Scientist: A phenylalanine sits in a glycine-rich loop at this site on holo-[acyl-carrier-protein] synthase from Alphaproteobacteria. What does a 90-residue minibinder need to fit there?

The target sequence is MILGIGSDLVSLERIERMAQQYGQRFYDRILTNDEQHFLQKLDPKSQTPYIAKRFAGKEAVSKALGTGFSEGLSFKDIEILNYKNGRPKVCLHGTAIDILNRLSDGAKKTDIAITLTDEPPYAQAMVIISTVS

The starting binder is DDEEEAEKALEEIVRRYAGSDDPAKRALAASAYSIMTFLTLLELAKNAGDEEEYSYSKEYIAKGIRFVREKSDPEVADKAQRRLDALLRQ

A model of the two together, with the target as the first chain:
């Protein structure tokens, strides 16, 4: 059963300006420590798309949860990593887990499917949260 | 200044409660992070003339401030509100 759907579209140029103007403060607000460690290892040309995809992904997850970034949800509670094969993976922490548990209301297992793409000048994310039988 | 006061107060909530076993305290920490995040995004949206992000960020800051005021500390909420008001005035 589908519990929620979310999508978001973000300008790469806007993300680049945020990073230029706020630097580390921007990264600290949007990215977890693990996401920042990965960012630091990327070639510079790959950094803006990486950040934009995480920004769009976390926005999409917040919409799929049905709350947006309200009721105690933050960007730090949503972590977007990769499986070994490169597919994006959503990891929820803290309050995000509490929200998901309320949304699933007695379901034993949930799945969060995410796809990320960057096609200049945009990055896009799409998220589906569902029950697993 | 207003930015420093708000950030310091919000960071203290995060530091105190982010790892808490109490879901209510975790939600306070997350709301403090959200306020700080959207205050940054609001300033950027204003400077870029991005009216959609401006309205979006403003809404979430207001919701976060209301949550902090109701669930924790009116003084922290007041500091965050002063920072928001300063950004809206510019």
């Amino acid at each position: 059963m589908i519990l929620g759907i979310g999508s978001d579209l973000v300008s790469l140029e806007r993300i680049e300006r945020m990073a230029q103007q706020y630097g580390q403060r921007f990264y600290d607000r949007i990215l977890t420590n693990d996401e920042q460690h990965f960012l630091q290892k990327l070639d510079p040309k790959s950094q803006t798309p990486y950040i934009a995809k995480r920004f769009a992904g976390k926005e999409a997850v917040s919409k799929a949860l049905g709350t947006g970034f309200s009721e105690g949800l933050s960007f730090k509670d949503i972590e977007i990593l990769n499986y070994k094969n490169g597919r994006p993976k959503v990891c929820l922490h803290g309050t995000a887990i509490d929200i998901l548990n309320r949304l699933s209301d007695g379901a034993k297992k949930t799945d969060i499917a995410i796809t990320l793409t960057d096609e200049p000048p945009y990055a896009q994310a799409m998220v589906i949260i569902s029950t697993v039988s | 200044d207003d930015e420093e006061e708000a950030e310091k107060a919000l960071e203290e909530i995060v530091r105190r409660y982010a790892g808490s076993d109490d879901p209510a305290k975790r939600a306070l920490a997350a709301s403090a992070y959200s306020i700080m995040t959207f205050l940054t995004l609001l300033e950027l949206a204003k400077n870029a003339g991005d009216e959609e992000e401006y309205s979006y960020s403003k809404e979430y800051i207001a919701k976060g401030i209301r949550f902090v005021r109701e669930k924790s500390d009116p003084e922290v909420a007041d500091k965050a509100q002063r920072r928001l008001d300063a950004l809206l005035r510019q």

Colleague: The binder's second helix lies against target Phe69, Phe75 and Arg29, with its first and third helices adding contacts. None of these binders has been made or assayed, so structures and outcomes alike are computed.

Scientist: Take Glu7Met with Ala27Leu. Binder Glu7 forms salt bridges with target Arg25 and Arg29, and Ala27's backbone hydrogen-bonds to target Thr95. What happens?

Colleague: Computed binding goes down sharply, and no reliable pose emerges. Methionine cannot pair with the arginines, which may matter, but leucine could share the blame.

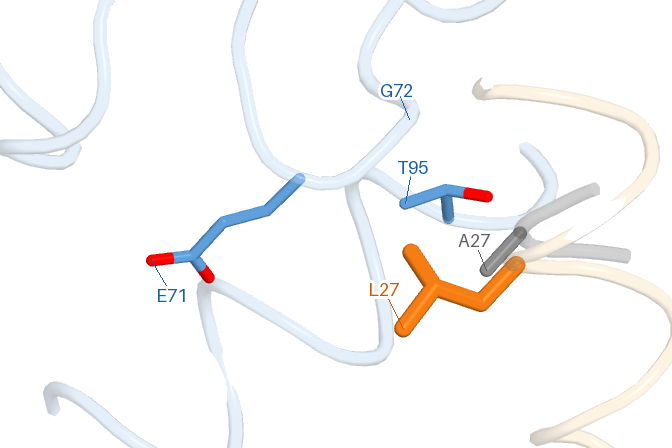
Ala27Leu near target Glu71, Gly72 and Thr95, with the old side chain gray, the new one orange and target residues blue. Each close-up shows one of several predicted models, with close polar atoms joined by dashes; the text counts only contacts that most of the models share.

Scientist: What about Arg26Tyr with Ser31Leu? Binder Arg26 touches target Gly94 and pairs with Asp98, while Ser31 hydrogen-bonds to target Gly72's backbone.

Colleague: There is a large drop in computed binding, leaving the binder's placement uncertain. Neither replacement can reproduce the old polar interaction, a plausible cost.

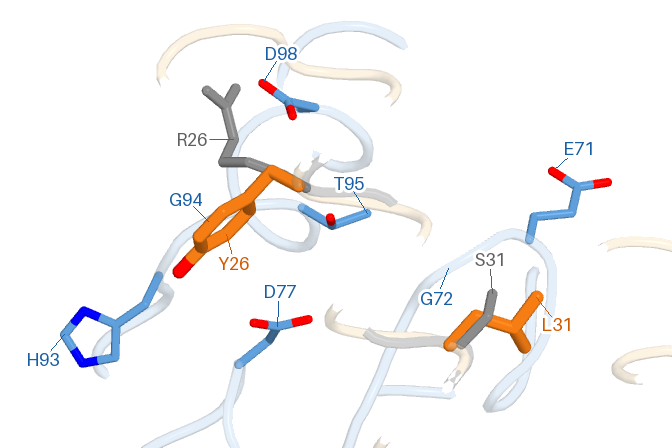
Arg26Tyr and Ser31Leu, laid onto the earlier pose, near target Gly72, Gly94 and Asp98.

Scientist: And Arg26Ser with Phe38Lys? Binder Phe38 rests against target Phe69 and Phe75.

Colleague: Computed binding goes far down, with no trustworthy structure. Burying lysine between aromatic rings is probably costly, and serine cannot form the Asp98 salt bridge.

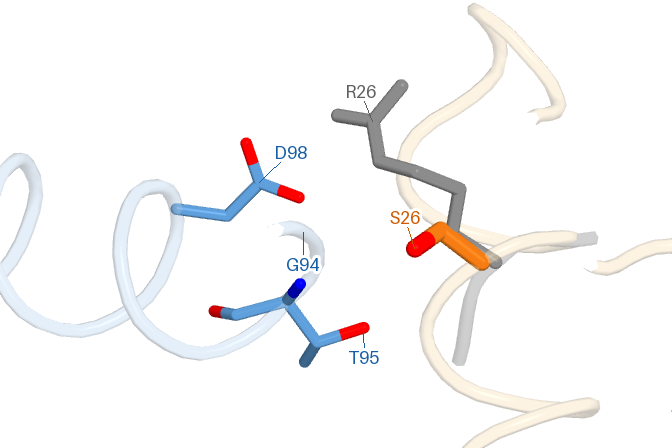
Arg26Ser near target Gly94, Thr95 and Asp98.

Scientist: Suppose Arg26Ile comes with Asp50Met, at a binder loop residue that pairs with target Arg14?

Colleague: Computed binding falls steeply, and the pose is unresolved. Both substitutions remove a charged partner for the target, so either could be responsible.

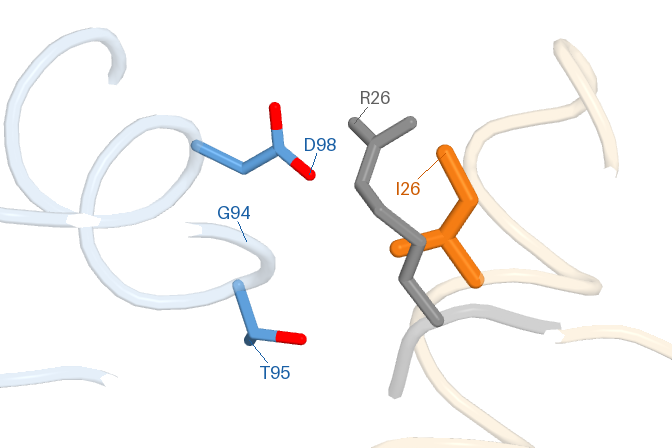
Arg26Ile near target Gly94, Thr95 and Asp98.

Scientist: How about Glu3Ala with Ser31Glu? Binder Glu3 pairs with target Arg25, and Ser31 has its bond to target Gly72.

Colleague: Computed binding goes down, without a dependable pose. Glutamate may be too long for serine's place against the loop, or Glu3's charge may be missed. The starting binder remains the working design.

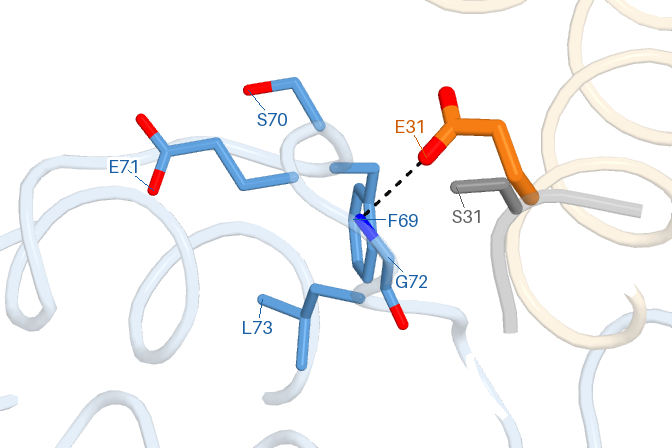
Ser31Glu beside the target loop from Phe69 to Leu73.

Scientist: What of Glu7Asp with Ala30Gly? Binder Glu7 holds the two target arginines, and Ala30 sits against target Gly72 and Leu73.

Colleague: Computed binding goes up sharply, and this variant becomes the working design. Asp7 keeps both salt bridges, while Gly30 only grazes the loop. Binder Tyr33 gains target Ser74, and Leu41 loses target Met18. Removing a methyl group may let the helix settle better, though the shorter acid could also contribute.

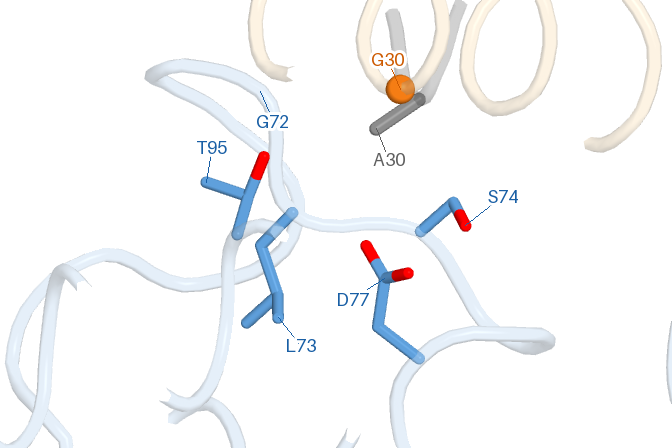
Ala30Gly beside target Gly72, Leu73 and Ser74.

Scientist: From there, what do Gly30His and Leu44Trp do? Binder Leu44 contacts target Met18, Gln21 and Tyr22.

Colleague: They send computed binding far down, and no clear pose remains. Histidine probably crowds the loop that glycine skims, and tryptophan's own effect is unknown.

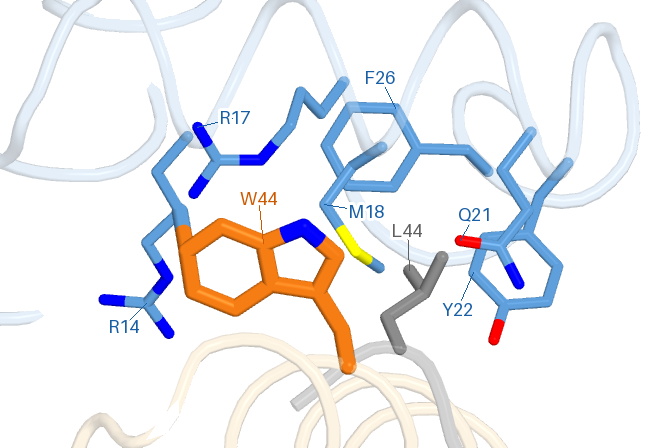
Leu44Trp among target Met18, Gln21 and Tyr22.

Scientist: And Gly30Tyr with Glu43Gln? Binder Glu43 lies against target Tyr22 and hydrogen-bonds to it.

Colleague: Computed binding again drops heavily, with no reliable placement. A ring at position 30 is the shared suspect, although Glu43's charge is also gone.

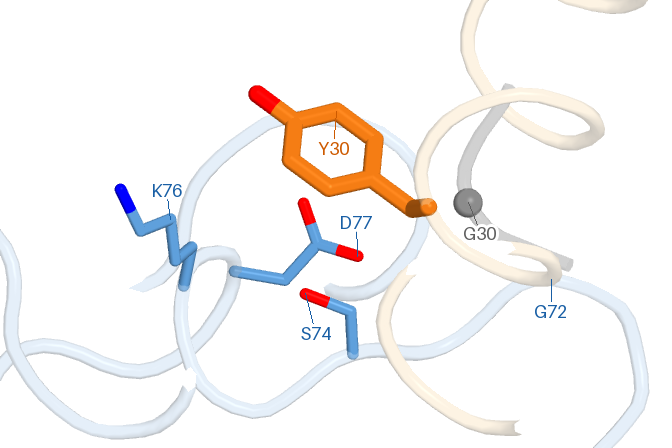
Gly30Tyr near target Gly72, Ser74, Lys76 and Asp77.

Scientist: What about Gly30Ala with Leu41Met? Binder Leu41 touches target Phe55.

Colleague: Computed binding goes down a long way. Ala30 meets target Gly72 and Leu73 again, and Met41 adds target Met18 and Phe26, but binder Tyr33 and Thr37 lose hydrogen bonds to the target backbone. Even a methyl at position 30 may displace the helix, though methionine could too.

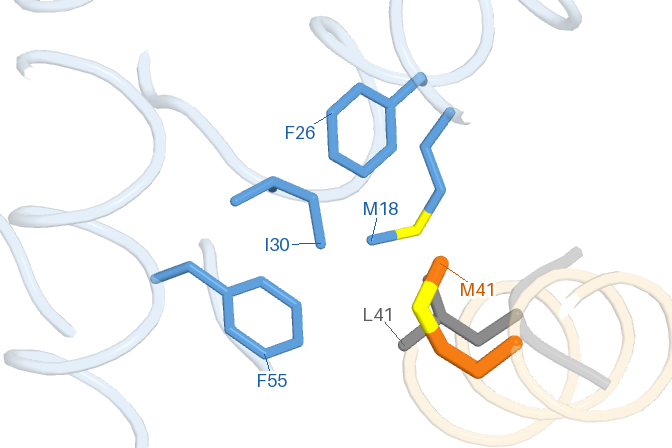
Leu41Met among target Met18, Phe26, Ile30 and Phe55.

Scientist: Consider Tyr33Ile with Tyr60His. Binder Tyr33 hydrogen-bonds to target Asp28's backbone and touches Arg29, Ser74 and Lys76. Tyr60, on the third helix, covers target Gly68, Phe69 and Ser70.

Colleague: Computed binding goes down. Of those partners, Ile33 keeps Ser74 and Lys76, and His60 only Phe69. Binder Ser31 also loses its hydrogen bond. The smaller ring may cover too little of the loop.

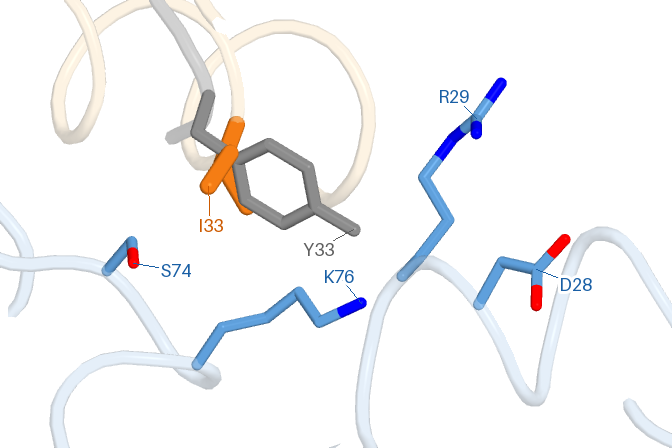
Tyr33Ile near target Asp28, Arg29, Ser74 and Lys76.

Scientist: How do Thr37Gln and Thr40Tyr fare? Binder Thr37 touches target Arg29 and Phe75 and hydrogen-bonds to Arg29's backbone, while Thr40 meets target Tyr22.

Colleague: The loss in computed binding is large. Gln37 bonds to Phe75's backbone instead, and Tyr40 bonds to target Arg25 and Arg29. However, binder Phe38, Glu43 and Leu44 lose packing against target Phe75, Tyr22 and Gln21, respectively. The larger side chains may prop the surfaces apart.

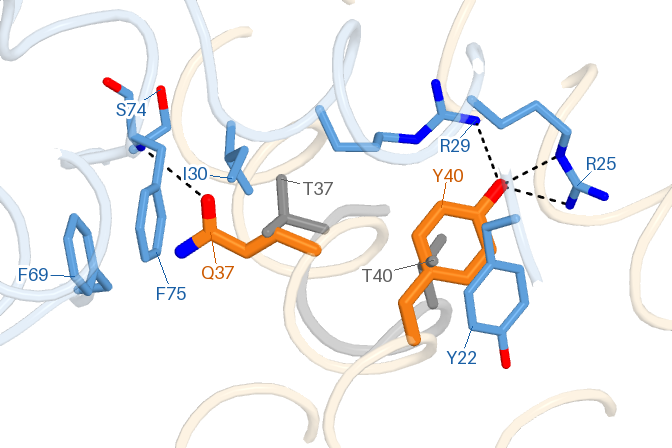
Thr37Gln and Thr40Tyr near target Tyr22, Arg25, Arg29 and Phe75.

Scientist: And Thr37Ala with Leu44Tyr? That changes the same threonine, plus the leucine against target Met18, Gln21 and Tyr22.

Colleague: Computed binding goes up, and both substitutions join the working design. Ala37 still touches target Arg29 and Phe75, without the hydrogen bond. Tyr44 trades Gln21 for target Arg14 and Arg17, and binder Leu41 regains Met18. Broader packing may outweigh the lost hydrogen bonds, which include those of binder Ser31 and Tyr33, but neither substitution can be credited alone.

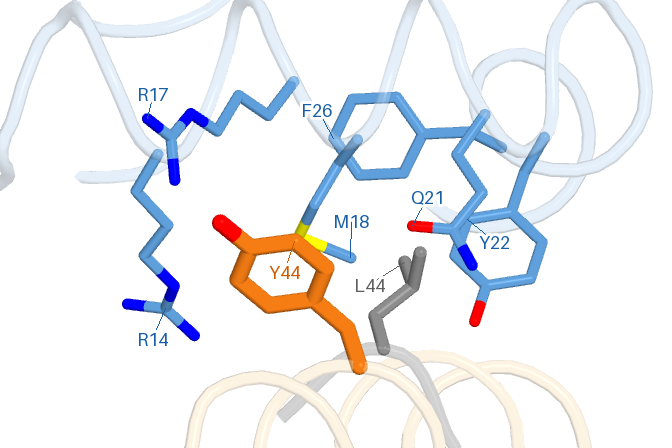
Leu44Tyr among target Arg14, Arg17, Met18 and Tyr22.

Scientist: What follows from Tyr33Ser with Met36Leu? Binder Tyr33 now touches just target Lys76, and Met36 meets target Arg29 through packing and a backbone hydrogen bond.

Colleague: Computed binding holds about level, so the working design stays. Leu36 keeps methionine's contacts, while Ser33 merely brushes target Ser74 and Lys76. The ring seems dispensable here, although rearranged salt bridges and Ser31's restored bond may compensate.

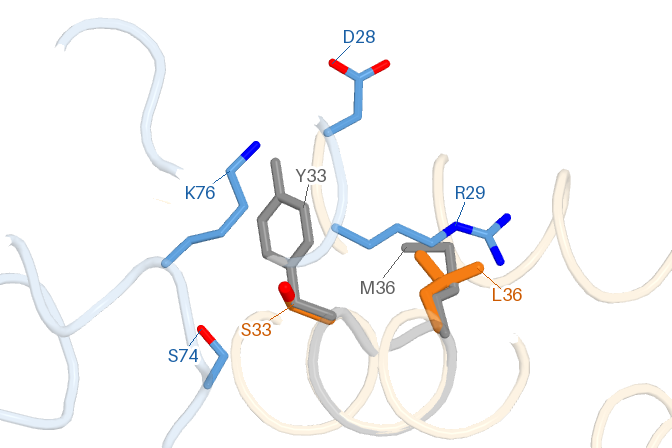
Met36Leu and Tyr33Ser near target Arg29, Ser74 and Lys76.

Scientist: How about Ala27Asn with Leu41Glu? Binder Ala27 skims target Glu71, Gly72 and Thr95, and Leu41 nestles against target Met18, Phe55 and Phe75.

Colleague: Computed binding goes down steeply, even though Asn27 hydrogen-bonds to Thr95 and Glu41 pairs with target Arg14. Those gains probably cannot repay stripping water from a carboxylate in a hydrophobic patch.

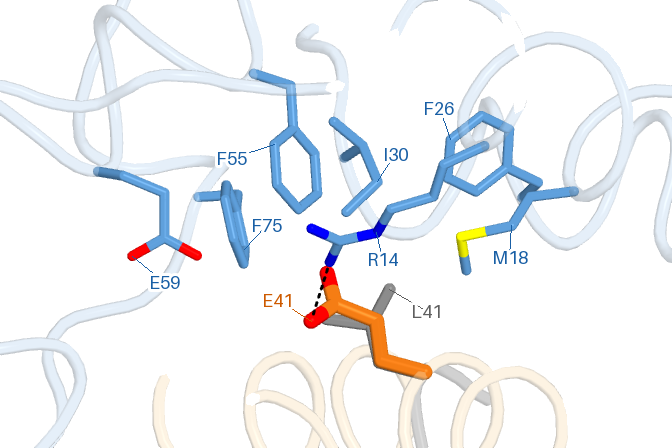
Leu41Glu among target Arg14, Met18, Phe55 and Phe75.

Scientist: What about Asp7His with Phe38Met? Binder Asp7 pairs with target Arg25 and Arg29, and Phe38 contacts target Phe69 and Phe75.

Colleague: Computed binding takes a large fall. His7 hydrogen-bonds to both arginines, nearby binder acids gain salt bridges to them, and Met38 keeps both partners. The contacts leave this unexplained, though the lost charge or aromatic ring may matter.

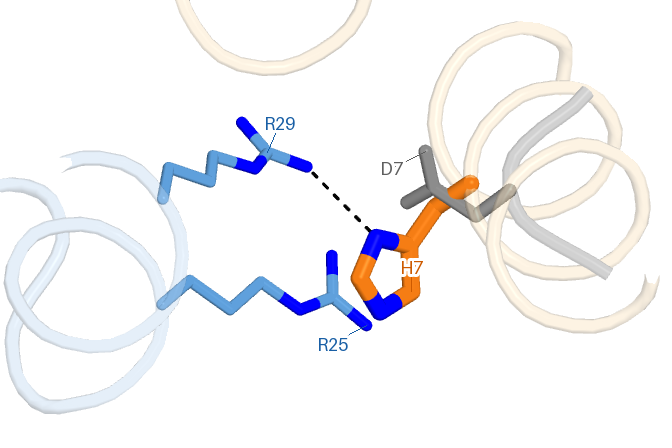
Asp7His beside target Arg25 and Arg29.

Scientist: And Glu3Asp with Tyr60Glu? Binder Glu3 touches and pairs with target Arg25, while Tyr60 spans target Gly68 through Ser70.

Colleague: Computed binding goes far down. Asp3 keeps the salt bridge but not the packing, Glu60 scarcely reaches the loop, and binder Arg26 slips off target Gly94. Uncovering the loop seems the likeliest cost.

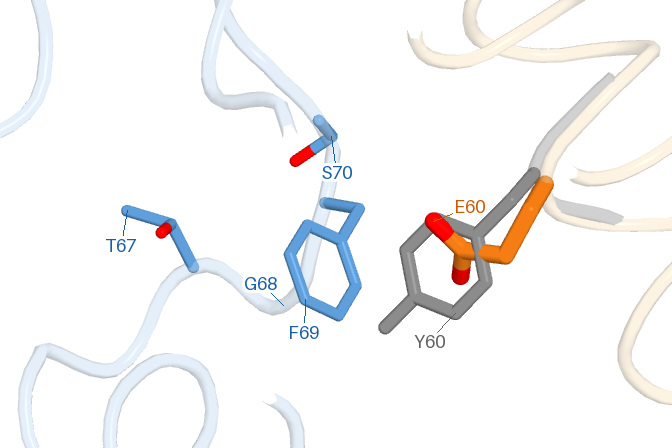
Tyr60Glu near target Gly68, Phe69 and Ser70.

Scientist: Which design comes out best overall?

Colleague: The one carrying Glu7Asp, Ala30Gly, Thr37Ala and Leu44Tyr. Its computed binding is far above the start's, and its interface is confidently predicted.

Its sequence is DDEEEADKALEEIVRRYAGSDDPAKRALAGSAYSIMAFLTLLEYAKNAGDEEEYSYSKEYIAKGIRFVREKSDPEVADKAQRRLDALLRQ

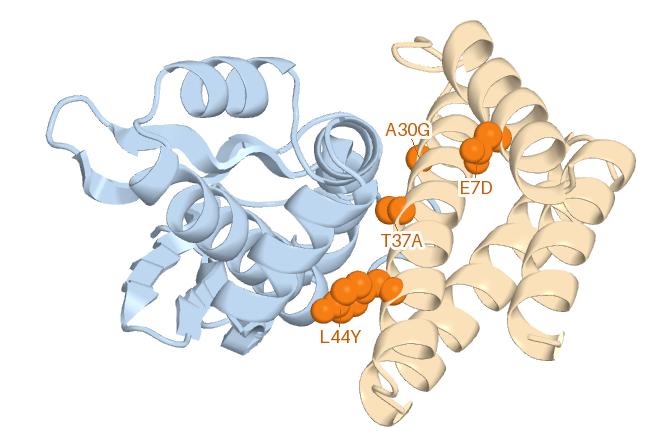
The final complex, with the target pale blue, the binder pale orange and side chains that differ from the start as orange spheres.

Scientist: So what does this target want from a binder?

Colleague: Substitutions come in pairs here, so single-position preferences are inferences. The predictions favor a hydrophobic center, with binder Phe38 against target Phe69 and Phe75, and Leu41 against target Met18, Phe55 and Phe75. Around it they favor broad rings, with binder Tyr44 by target Arg14, Arg17 and Tyr22, and binder Tyr60 over the Phe69 loop. They also favor acids at binder positions 3 and 7 facing target Arg25 and Arg29, Arg26 facing target Asp98, and small residues at close approaches: glycine at 30, serine at 31 and alanine at 37. They disfavor bulk at those close positions, charge at 38 or 41, and new polar bonds bought at the expense of packing.